A phenylalanine on a loop of the target, biotin carboxyl carrier protein, was the landmark of this site, with the binder's loops gathered around its ring. The rest of the site comprised a largely hydrophobic set of strands and a helix bearing a methionine. The binder was an 81-residue minibinder with three helices.

Target sequence: MSNYLITVNEEELHCNSNDVAILDSIKVDAKTLHVLDKNRAFEVEILHSDFLNKTISLSINGNIYEVKLEDKYDQQVKKMGLLAVTSHKLNEVKAPMPGLIVDVMVKVGQEIVEGTPLFVLSAMKMENIILAQGEGTVKSIEIKKDDAVEKGQLIIEME

Starting binder: SNLEEYFKMPSKKEIKENRKKRQKIVNKALAEKGDKLSEEDLETLKIFAQRIEVFGAEPMQMMISAGIYYEKYFNKKDKNQ

A model of the two together, with the target as the first chain:
Amino acid sequence: MSNYLITVNEEELHCNSNDVAILDSIKVDAKTLHVLDKNRAFEVEILHSDFLNKTISLSINGNIYEVKLEDKYDQQVKKMGLLAVTSHKLNEVKAPMPGLIVDVMVKVGQEIVEGTPLFVLSAMKMENIILAQGEGTVKSIEIKKDDAVEKGQLIIEME
Amino acid sequence: SNLEEYFKMPSKKEIKENRKKRQKIVNKALAEKGDKLSEEDLETLKIFAQRIEVFGAEPMQMMISAGIYYEKYFNKKDKNQ
């Protein structure tokens, strides 16, 4: 019995071999099949597949789905922090200059992208909004409102 | 089932390149975390580096079924925007 993690676009599903249903499908051509499911018909086109990385790009009734399957070994290696996926993923955010924390605009568990406001730093007689320079998910926030910080001090740690 | 024909089988070159990529991941883990890795972690890394991907109908069915599931239910939140 195998435990799989399947990601469809950005959403994860945890599945095992007991969850597998035999598709009621017919082949249309080399990349297209029709699937019947509970009296609904789906036209499925396989736009791209990668056997070694266990990914497939699907068009289902014209909508695009990017699907990835991870077995238990893929999941364990990912937990070790060994599968870097993007070159712009943030690991941490540090204060760019000394100042006072005026506001914290994110919370633990929040997903951020480049340009997301993270915190407000009062320095040089002005309030500076510090924007994310990459993407990630907030693991911890090491400061609070009214804290004084130094240049290079850890502010936010990413997962 | 013949779902396997929708996947392009990898060449020997592609398999070799994939193994090199996986070995680089393992080597990095050993260099960075070696003395902190449990015996189970080390076995996991060995299997990850050495395995030949077996890609039968079950994983293919799971991936296509997941896509259909999201197509059926993707619009639930659109009404709340």
């Amino acid at each position: 019995m195998s435990n799989y993690l399947i990601t469809v676009n950005e959403e994860e599903l945890h599945c095992n071999s007991n969850d597998v249903a035999i598709l009621d499908s017919i082949k249309v051509d080399a990349k297209t099949l029709h699937v019947l499911d509970k009296n609904r018909a789906f036209e499925v086109e396989i736009l791209h597949s990668d056997f070694l990385n266990k990914t497939i790009s699907l068009s289902i009734n014209g909508n695009i789905y990017e699907v990835k399957l991870e077995d238990k070994y893929d999941q364990q290696v990912k937990k070790m922090g060994l599968l870097a996926v993007t070159s712009h993923k943030l690991n941490e955010v540090k204060a760019p200059m000394p100042g006072l924390i005026v506001d914290v605009m994110v919370k633990v568990g929040q997903e951020i992208v480049e340009g997301t406001p993270l915190f407000v730093l009062s320095a040089m007689k002005m309030e500076n909004i510090i924007l994310a320079q990459g993407e990630g998910t907030v693991k911890s926030i090491e400061i609070k409102k009214d804290d004084a910080v130094e240049k290079g001090q850890l502010i936010i740690e990413m997962e | 089932s013949n779902l396997e024909e929708y996947f392009k089988m990898p060449s020997k070159k592609e398999i070799k390149e994939n193994r090199k990529k996986r070995q680089k991941i393992v080597n990095k883990a050993l260099a960075e975390k070696g003395d902190k890795l449990s015996e189970e972690d080390l076995e996991t890394l060995k299997i990850f580096a050495q395995r030949i991907e077996v890609f039968g109908a079950e994983p293919m069915q799971m991936m296509i079924s997941a896509g259909i599931y999201y197509e059926k239910y993707f619009n639930k939140k659109d009404k709340n925007q």

All structures, and all judgments of whether binding rose, fell or held, were computed rather than measured. Each variant was made by mutating the best binder so far, called the template.

## Variant 1: positions 10 and 66

Pro10 to Gln changed a loop residue lying against target Phe51 and Leu52, and Ala66 to Ser changed a helix 3 residue grazing target Ile6, Val8 and Leu13. Predicted binding trailed that of the template. Gln10 kept only Phe51, Ser66 met Ile6, and binder Phe7 lost its packing. Losing the rigid proline may have loosened the loop, and a hydroxyl may suit that greasy strand surface poorly.

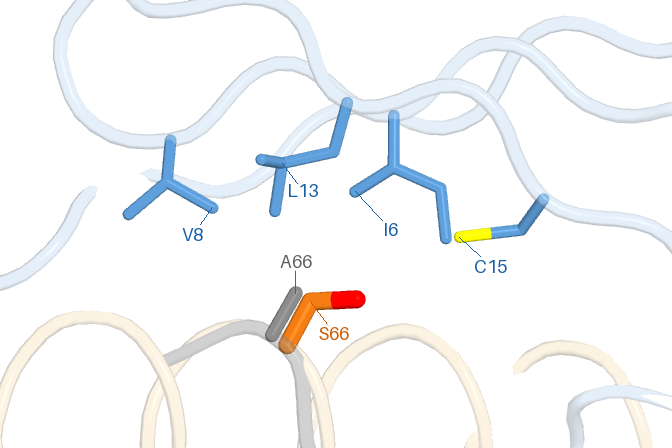
Ala66 to Ser, with the old side chain gray, the new one orange, and target Ile6, Val8 and Leu13 blue. Only one of the repeated predictions is pictured each time, with dashes for its possible hydrogen bonds; a bond that most other predictions lack is treated as absent in the text.

## Variant 2: positions 41 and 45

Asp41 to Arg and Leu45 to His replaced helix 2 residues that both rested on target Met80. Engineered into the template, they greatly loosened modelled binding. Arg41 only brushed Met80 and His45 had no lasting partner, suggesting that the methionine needs close, nonpolar cover.

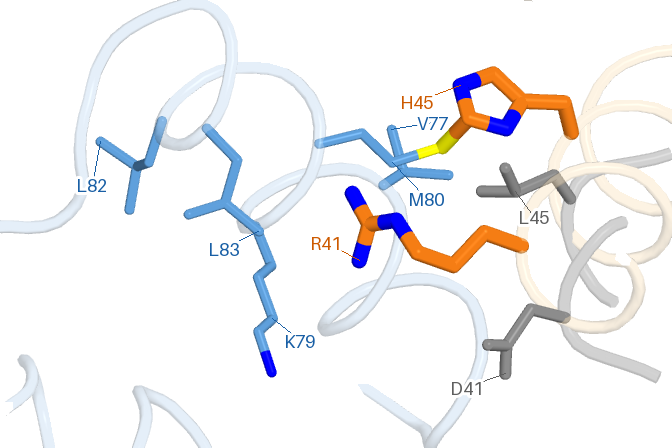
Asp41 to Arg and Leu45 to His, near target Val77, Met80 and Leu82.

## Variant 3: positions 7, 48, 55 and 64

The mutations were Phe7 to Tyr (at target Ser49 and Ile56), Phe48 to Ser (at Val77), Phe55 to His (at Phe51 and Lys54) and Ile64 to Val (at Leu23). One would expect this variant to bind more weakly than the template. Tyr7 shifted to Phe51 and Val64 kept Leu23, but Ser48 and His55 largely let go. Lost aromatic packing was a plausible cause.

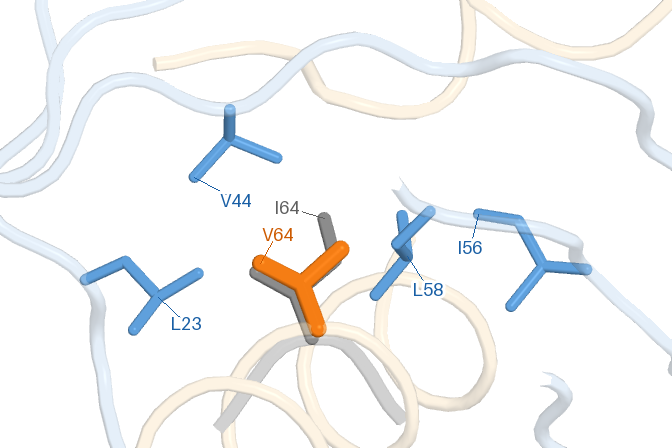
Ile64 to Val, beside target Leu23, Val44 and Leu58.

## Variant 4: positions 5, 40, 48 and 55

Glu5 to Lys reversed a charge paired with target Lys27. With it came Glu40 to Asp (near target Gln76), Phe48 to Val (on Val77) and Phe55 to Tyr (on Phe51 and Lys54). There was reason to expect weaker binding. Tyr55 added a hydrogen bond to the Phe51 backbone and Val48 still reached Val77, but Lys5 now faced a like charge, which probably contributed.

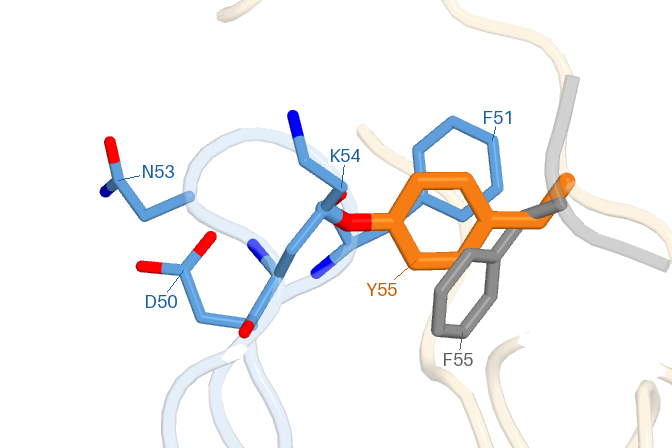
Phe55 to Tyr, beside target Phe51 and Lys54.

## Variant 5: positions 21, 40, 45 and 71

Lys21 to Asn and Glu40 to Ile altered residues with little or no target contact. Leu45 to Ala trimmed a partner of target Met80, and Glu71 to Phe replaced a residue hydrogen-bonded to target Asn63 and Tyr65. The set was expected to lower affinity. Phe71 packed in the same place without those bonds, while Ala45 scarcely reached Met80, again hinting that uncovering the methionine is costly.

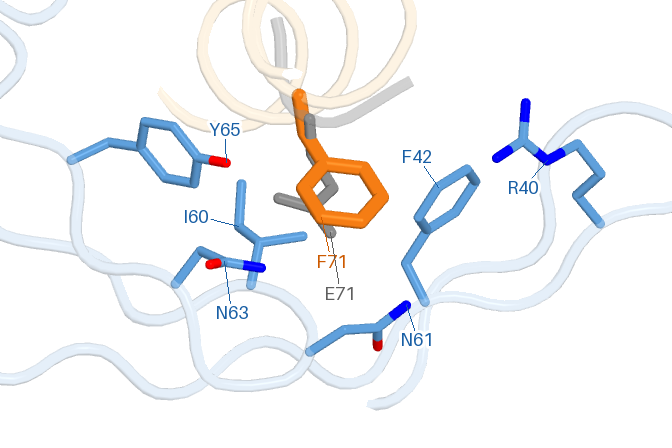
Glu71 to Phe, among target Phe42, Ile60, Asn63 and Tyr65.

## Variant 6: positions 3 and 53

Leu3 to Met changed a residue skimming target Leu23 and Leu33, and Glu53 to Pro changed one that lay on target Phe51 and Leu52 and paired with Lys54. Computed binding came out about equal to the template's. Both new residues made only glancing contact. The salt bridge seemed dispensable, though a new hydrogen bond from binder Asn18 to target Asn53 may have compensated.

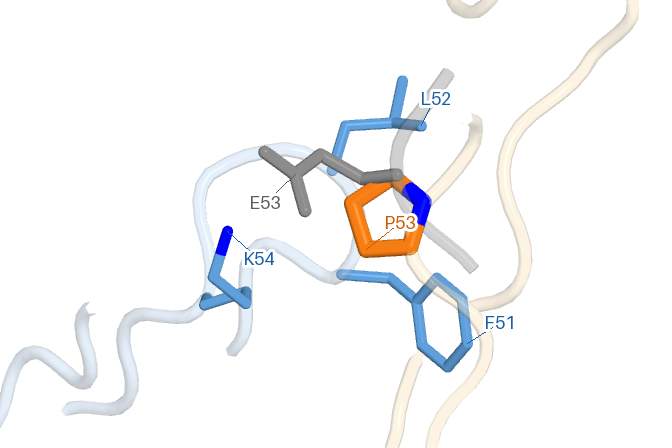
Glu53 to Pro, near target Phe51, Leu52 and Lys54.

## Variant 7: positions 15 and 58

Ile15 to Pro fell in helix 1, just within reach of target Leu52, and Glu58 to His in helix 3, against target Ser17 and Val20. Predicted binding fell far behind the template's. His58 kept both partners, but Pro15 had none, and binder Phe7 and Pro10 lost packing. Proline lacks the amide hydrogen a helix uses, so it may have distorted helix 1 and the preceding loop.

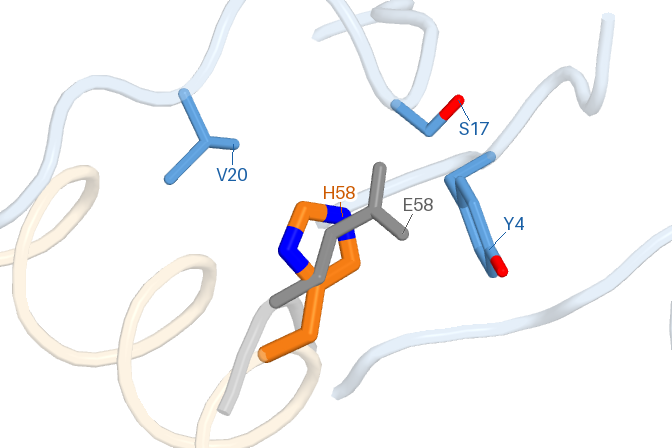
Glu58 to His, beside target Tyr4, Ser17 and Val20.

## Variant 8: positions 33 and 61

Lys33 to Tyr replaced a hydrogen-bond donor to the backbone of target Met80, and Gln61 to Ile a neighbor of target Leu23. Built into the template, the pair preserved modelled binding. Tyr33 settled on target Leu83 and Ala84, and Ile61 on Val20, apparently an even trade.

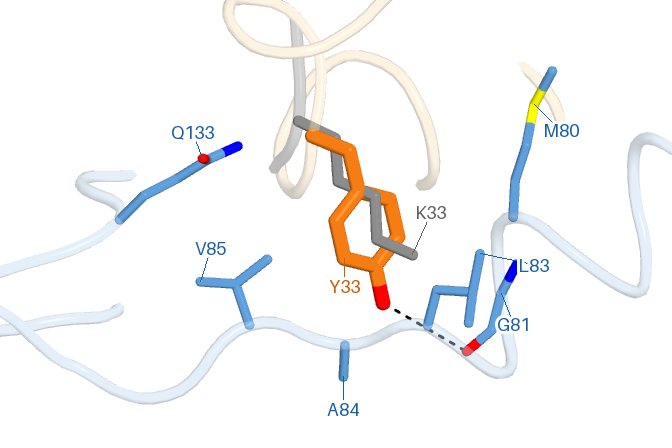
Lys33 to Tyr, near target Met80, Leu83 and Ala84, with the old binder overlaid on the new pose.

## Variant 9: positions 25 and 51

Ile25 to Val shortened a contact with target Leu82, and Arg51 to Leu removed the charge that paired with target Asp71 and Asp74. One would expect this variant to bind about as tightly as the template. Val25 kept Leu82, and Leu51 merely grazed target Leu52. Exposed salt bridges often contribute little, and relieving the arginine's repulsion with target Lys54 may have offset their loss.

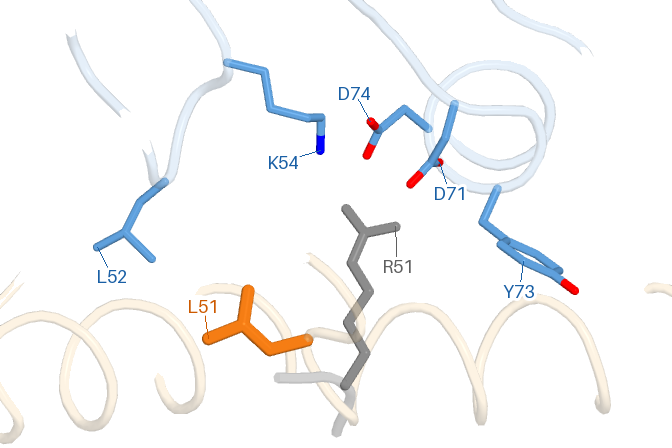
Arg51 to Leu, near target Lys54, Asp71 and Asp74.

## Variant 10: positions 48, 62, 68 and 72

All the replacements were aromatic: Phe48 to Tyr (on target Val77), Met62 to Phe (among Tyr4, Ile6, Cys15 and their neighbors), Ile68 to Tyr (on Val35, Phe42 and Val44) and Lys72 to Trp (paired with Asp37). The calculation pointed to weaker binding. Tyr48 added target Tyr73 and Phe62 stayed in its patch, but Tyr68 left both valines and Trp72 lost the salt bridge. Helix 3 may fit too closely here for large rings.

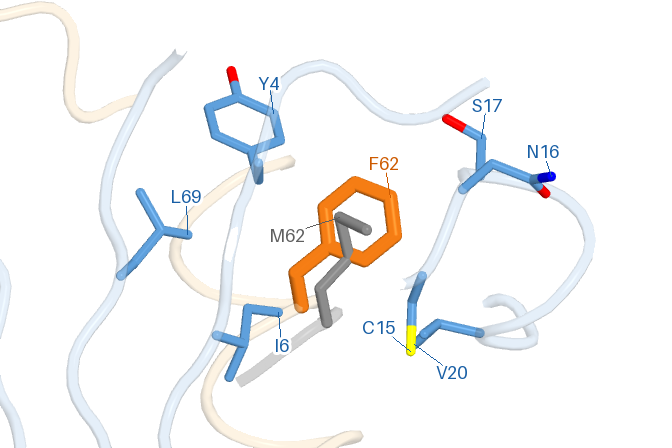
Met62 to Phe, among target Tyr4, Ile6, Cys15 and Val20.

## Variant 11: positions 18 and 29

Asn18 to Phe and Ala29 to Leu enlarged helix 1 residues touching target Leu52 and Leu82, respectively. Together they were expected to raise affinity, and this variant became the template. Phe18 stayed on Leu52, Leu29 lay on target Met80, and binder Arg22 took over target Asp74 from binder Arg51. More buried nonpolar surface was the likely benefit, though neither mutation was tested alone.

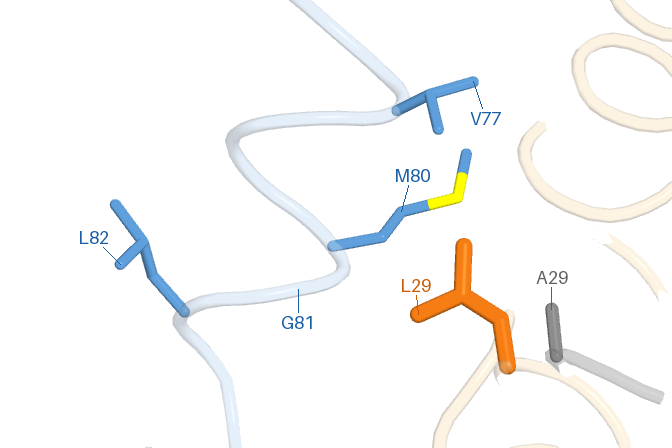
Ala29 to Leu, beside target Met80 and Leu82.

## Variant 12: positions 18, 25, 53 and 66

This variant combined Phe18 to Glu (on target Leu52), Ile25 to Met (near Val77), Glu53 to Ser (on Lys54) and Ala66 to Val (on Ile6). Computed binding came out weaker than for the template. Met25 had no partner, yet Ser53 hydrogen-bonded to Lys54 and Val66 added target Val8 and Leu13, so the contacts alone did not explain it. Placing the charge of Glu18 against Leu52 was one possible penalty.

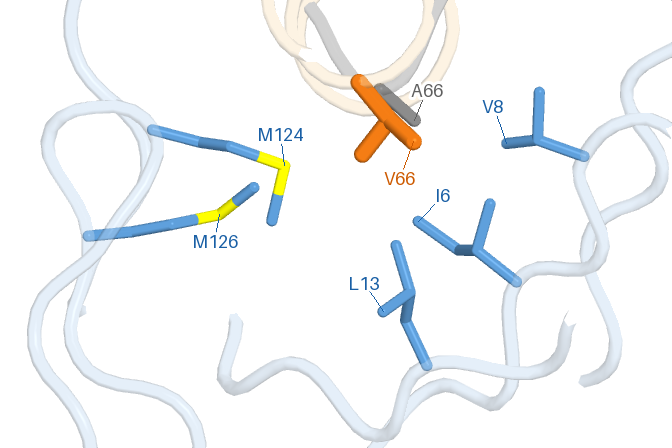
Ala66 to Val, near target Ile6, Val8 and Leu13, with the old binder overlaid on the new pose.

## Variant 13: positions 48 and 64

Phe48 to Tyr altered a ring on target Asp74 and Val77, and Ile64 to Leu a side chain on target Leu23 and Leu58. Predicted binding resembled that of the template, which was retained. Tyr48 kept Val77 and Leu64 kept both leucines, consistent with such conservative changes.

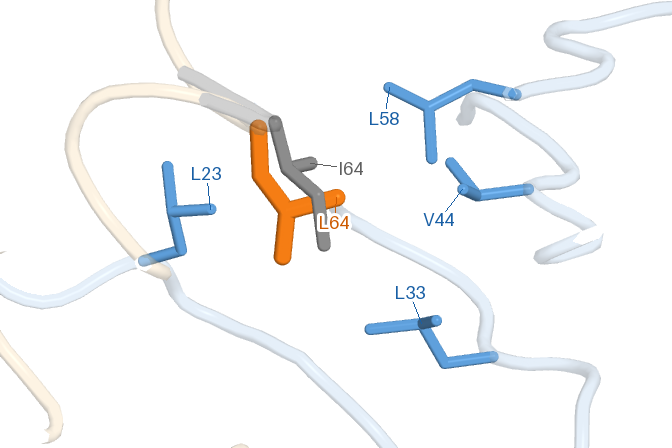
Ile64 to Leu, near target Leu23 and Leu58, with the old binder overlaid on the new pose.

## Variant 14: positions 48, 59, 61 and 64

Phe48 to Tyr and Ile64 to Leu returned, joined by Pro59 to Met, at a position without a stable contact, and Gln61 to Ala, at one touching target Leu23. These mutations tightened modelled binding, and all four entered the template. Met59 reached target Phe51 and Lys54, Tyr48 added target Tyr73, and Ala61 only skimmed target Val20. Given the previous variant, the gain seemed to require the change at 59, 61 or both. Methionine plausibly filled empty space while ridding helix 3 of a proline.

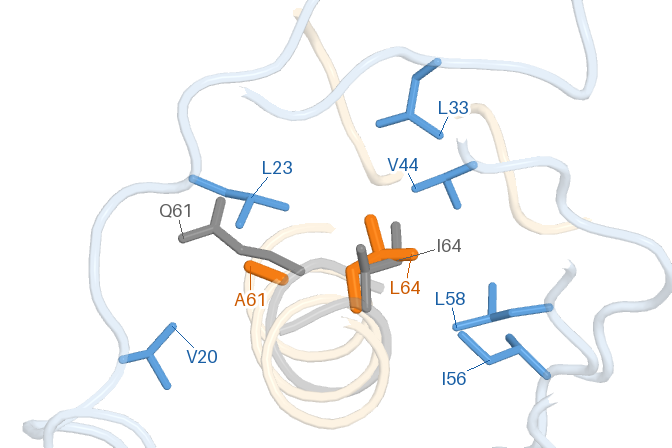
Ile64 to Leu and Gln61 to Ala, near target Val20, Leu23 and Leu58, with the old binder overlaid on the new pose.

## Variant 15: positions 63 and 71

Met63 to Trp enlarged a residue lying across target Ile56, Val67 and Leu69, and Glu71 to Asp shortened the partner of target Asn63 and Tyr65. One would expect binding about as tight as the template's. Trp63 extended to target Phe51 and bonded to the Lys54 backbone, while Asp71 kept its hydrogen bonds but left target Phe42. Losses there and in the binder's N-terminal loop may have cancelled the gains.

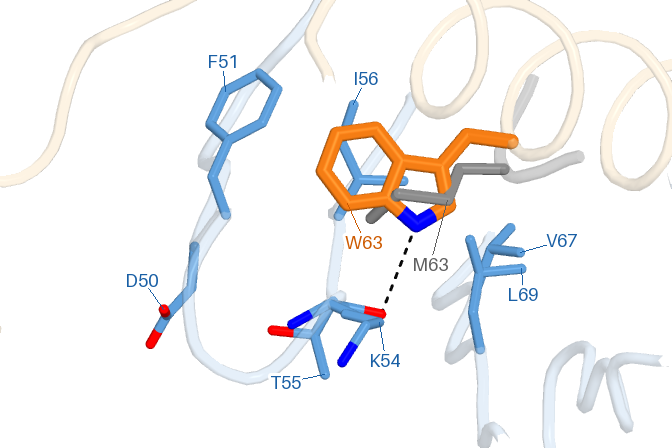
Met63 to Trp, among target Phe51, Lys54, Ile56 and Leu69.

## Variant 16: positions 6 and 71

Tyr6 to His changed a ring nestled among target Ala30, Lys31, Leu33 and Ile46 and bonded to the Thr32 backbone. Glu71 to Lys reversed the charge beside target Asn63 and Tyr65. There was reason to expect much weaker binding. His6 lost Leu33 and bonded to Ala30 in place of Thr32, and Lys71 made neither of the glutamate's hydrogen bonds. A poorer loop anchor, the reversed charge or both could have been responsible.

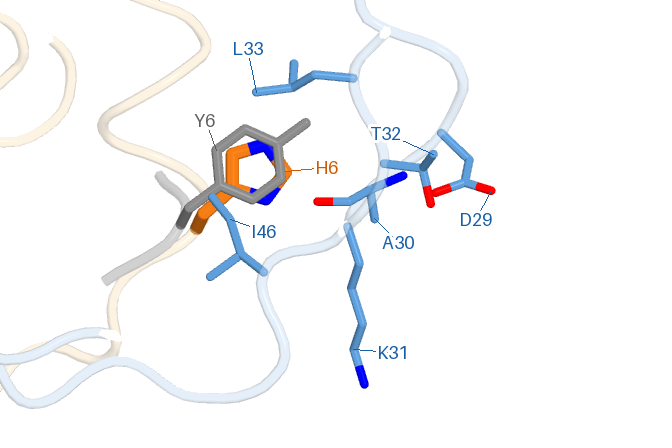
Tyr6 to His, near target Ala30, Thr32 and Leu33, with the old binder overlaid on the new pose.

## Variant 17: positions 55 and 66

Phe55 to Asn changed a residue that by now only brushed target Tyr4, and Ala66 to Gly one in light contact with target Ile6 and Val8. The pair was expected to raise affinity and was carried forward. Asn55 had no regular partner and Gly66 remained marginal, so the contacts offered little explanation. Perhaps shedding an underused hydrophobic ring helped, or glycine let helix 3 sit closer.

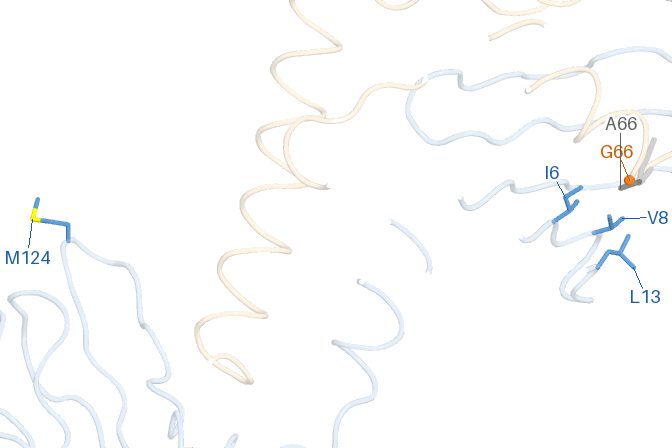
Ala66 to Gly, opposite target Ile6, Val8 and Leu13.

## Variant 18: positions 14, 56, 64 and 70

Glu14 to Asp and Gly56 to Ser lay at the fringes of target Leu52 and Phe51. They accompanied Leu64 to Val (on target Leu23 and Leu58) and Tyr70 to Arg (on Val8, Glu11 and Tyr65). Computed binding came out level with the template's. Ser56 met Phe51, Val64 swapped Leu58 for target Val44, and Arg70 paired with Glu11, perhaps just repaying the lost ring.

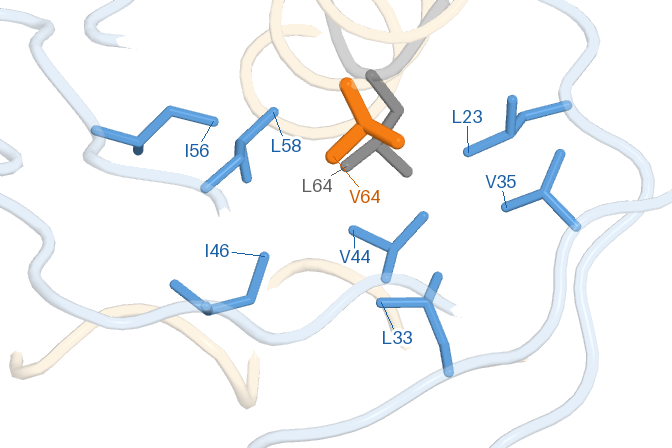
Leu64 to Val, among target Leu23, Val44 and Leu58.

## Variant 19: positions 71 and 74

Glu71 to Met removed the carboxylate bonded to target Asn63 and Tyr65, and Phe74 to Leu changed a residue without a settled contact. Predicted binding resembled that of the template. Leu74 stayed free, and Met71 still lay against target Phe42, Ile60 and Tyr65, suggesting that flexible nonpolar packing could stand in for the hydrogen bonds.

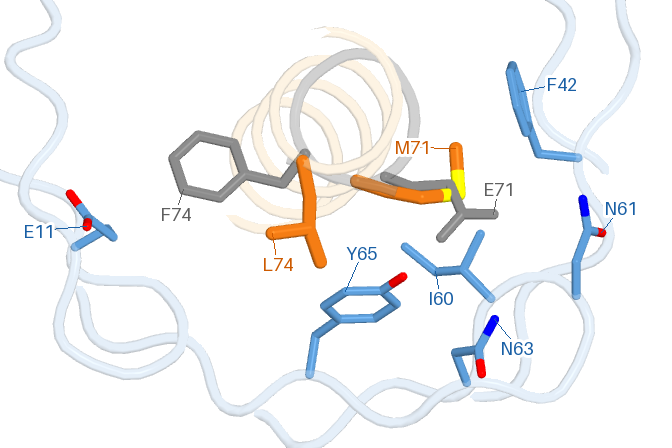
Glu71 to Met and Phe74 to Leu, with target Glu11, Phe42, Ile60 and Tyr65.

## What this target wants

The best design was variant 17, predicted to bind far better than the start and modelled with a confident interface. It carried Asn18 to Phe, Ala29 to Leu, Phe48 to Tyr, Phe55 to Asn, Pro59 to Met, Gln61 to Ala, Ile64 to Leu and Ala66 to Gly.

Final binder: SNLEEYFKMPSKKEIKEFRKKRQKIVNKLLAEKGDKLSEEDLETLKIYAQRIEVNGAEMMAMMLSGGIYYEKYFNKKDKNQ

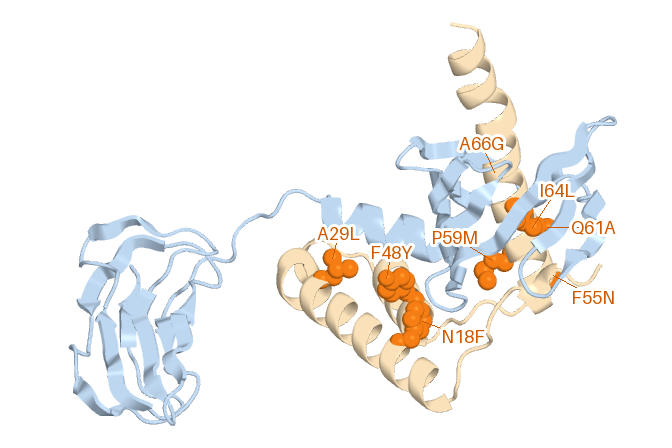
The final complex, with the target pale blue, the binder pale orange and side chains that differ from the start as orange spheres.

Because mutations came in groups, preferences at single positions remain inferences. The predictions favored nonpolar cover for target Phe51 and Leu52, supplied by binder Phe7, Pro10, Phe18 and Met59, with Tyr6 anchoring the N-terminal loop. On the target helix they favored binder Leu29 and Leu45 around Met80, and an aromatic residue at 48 over Val77. Along the strands they favored methionine or aliphatic side chains at binder positions 62, 64 and 68, and a minimal residue at 66. Position 63 accepted Met or Trp, and 71 accepted Glu, Asp or Met.

Salt bridges from binder positions 51 and 53 appeared expendable. The predictions argued against proline within helix 1, lysine at 5 or 71, large rings at 62, 68 and 72 together, and small or polar replacements at 45 and 48.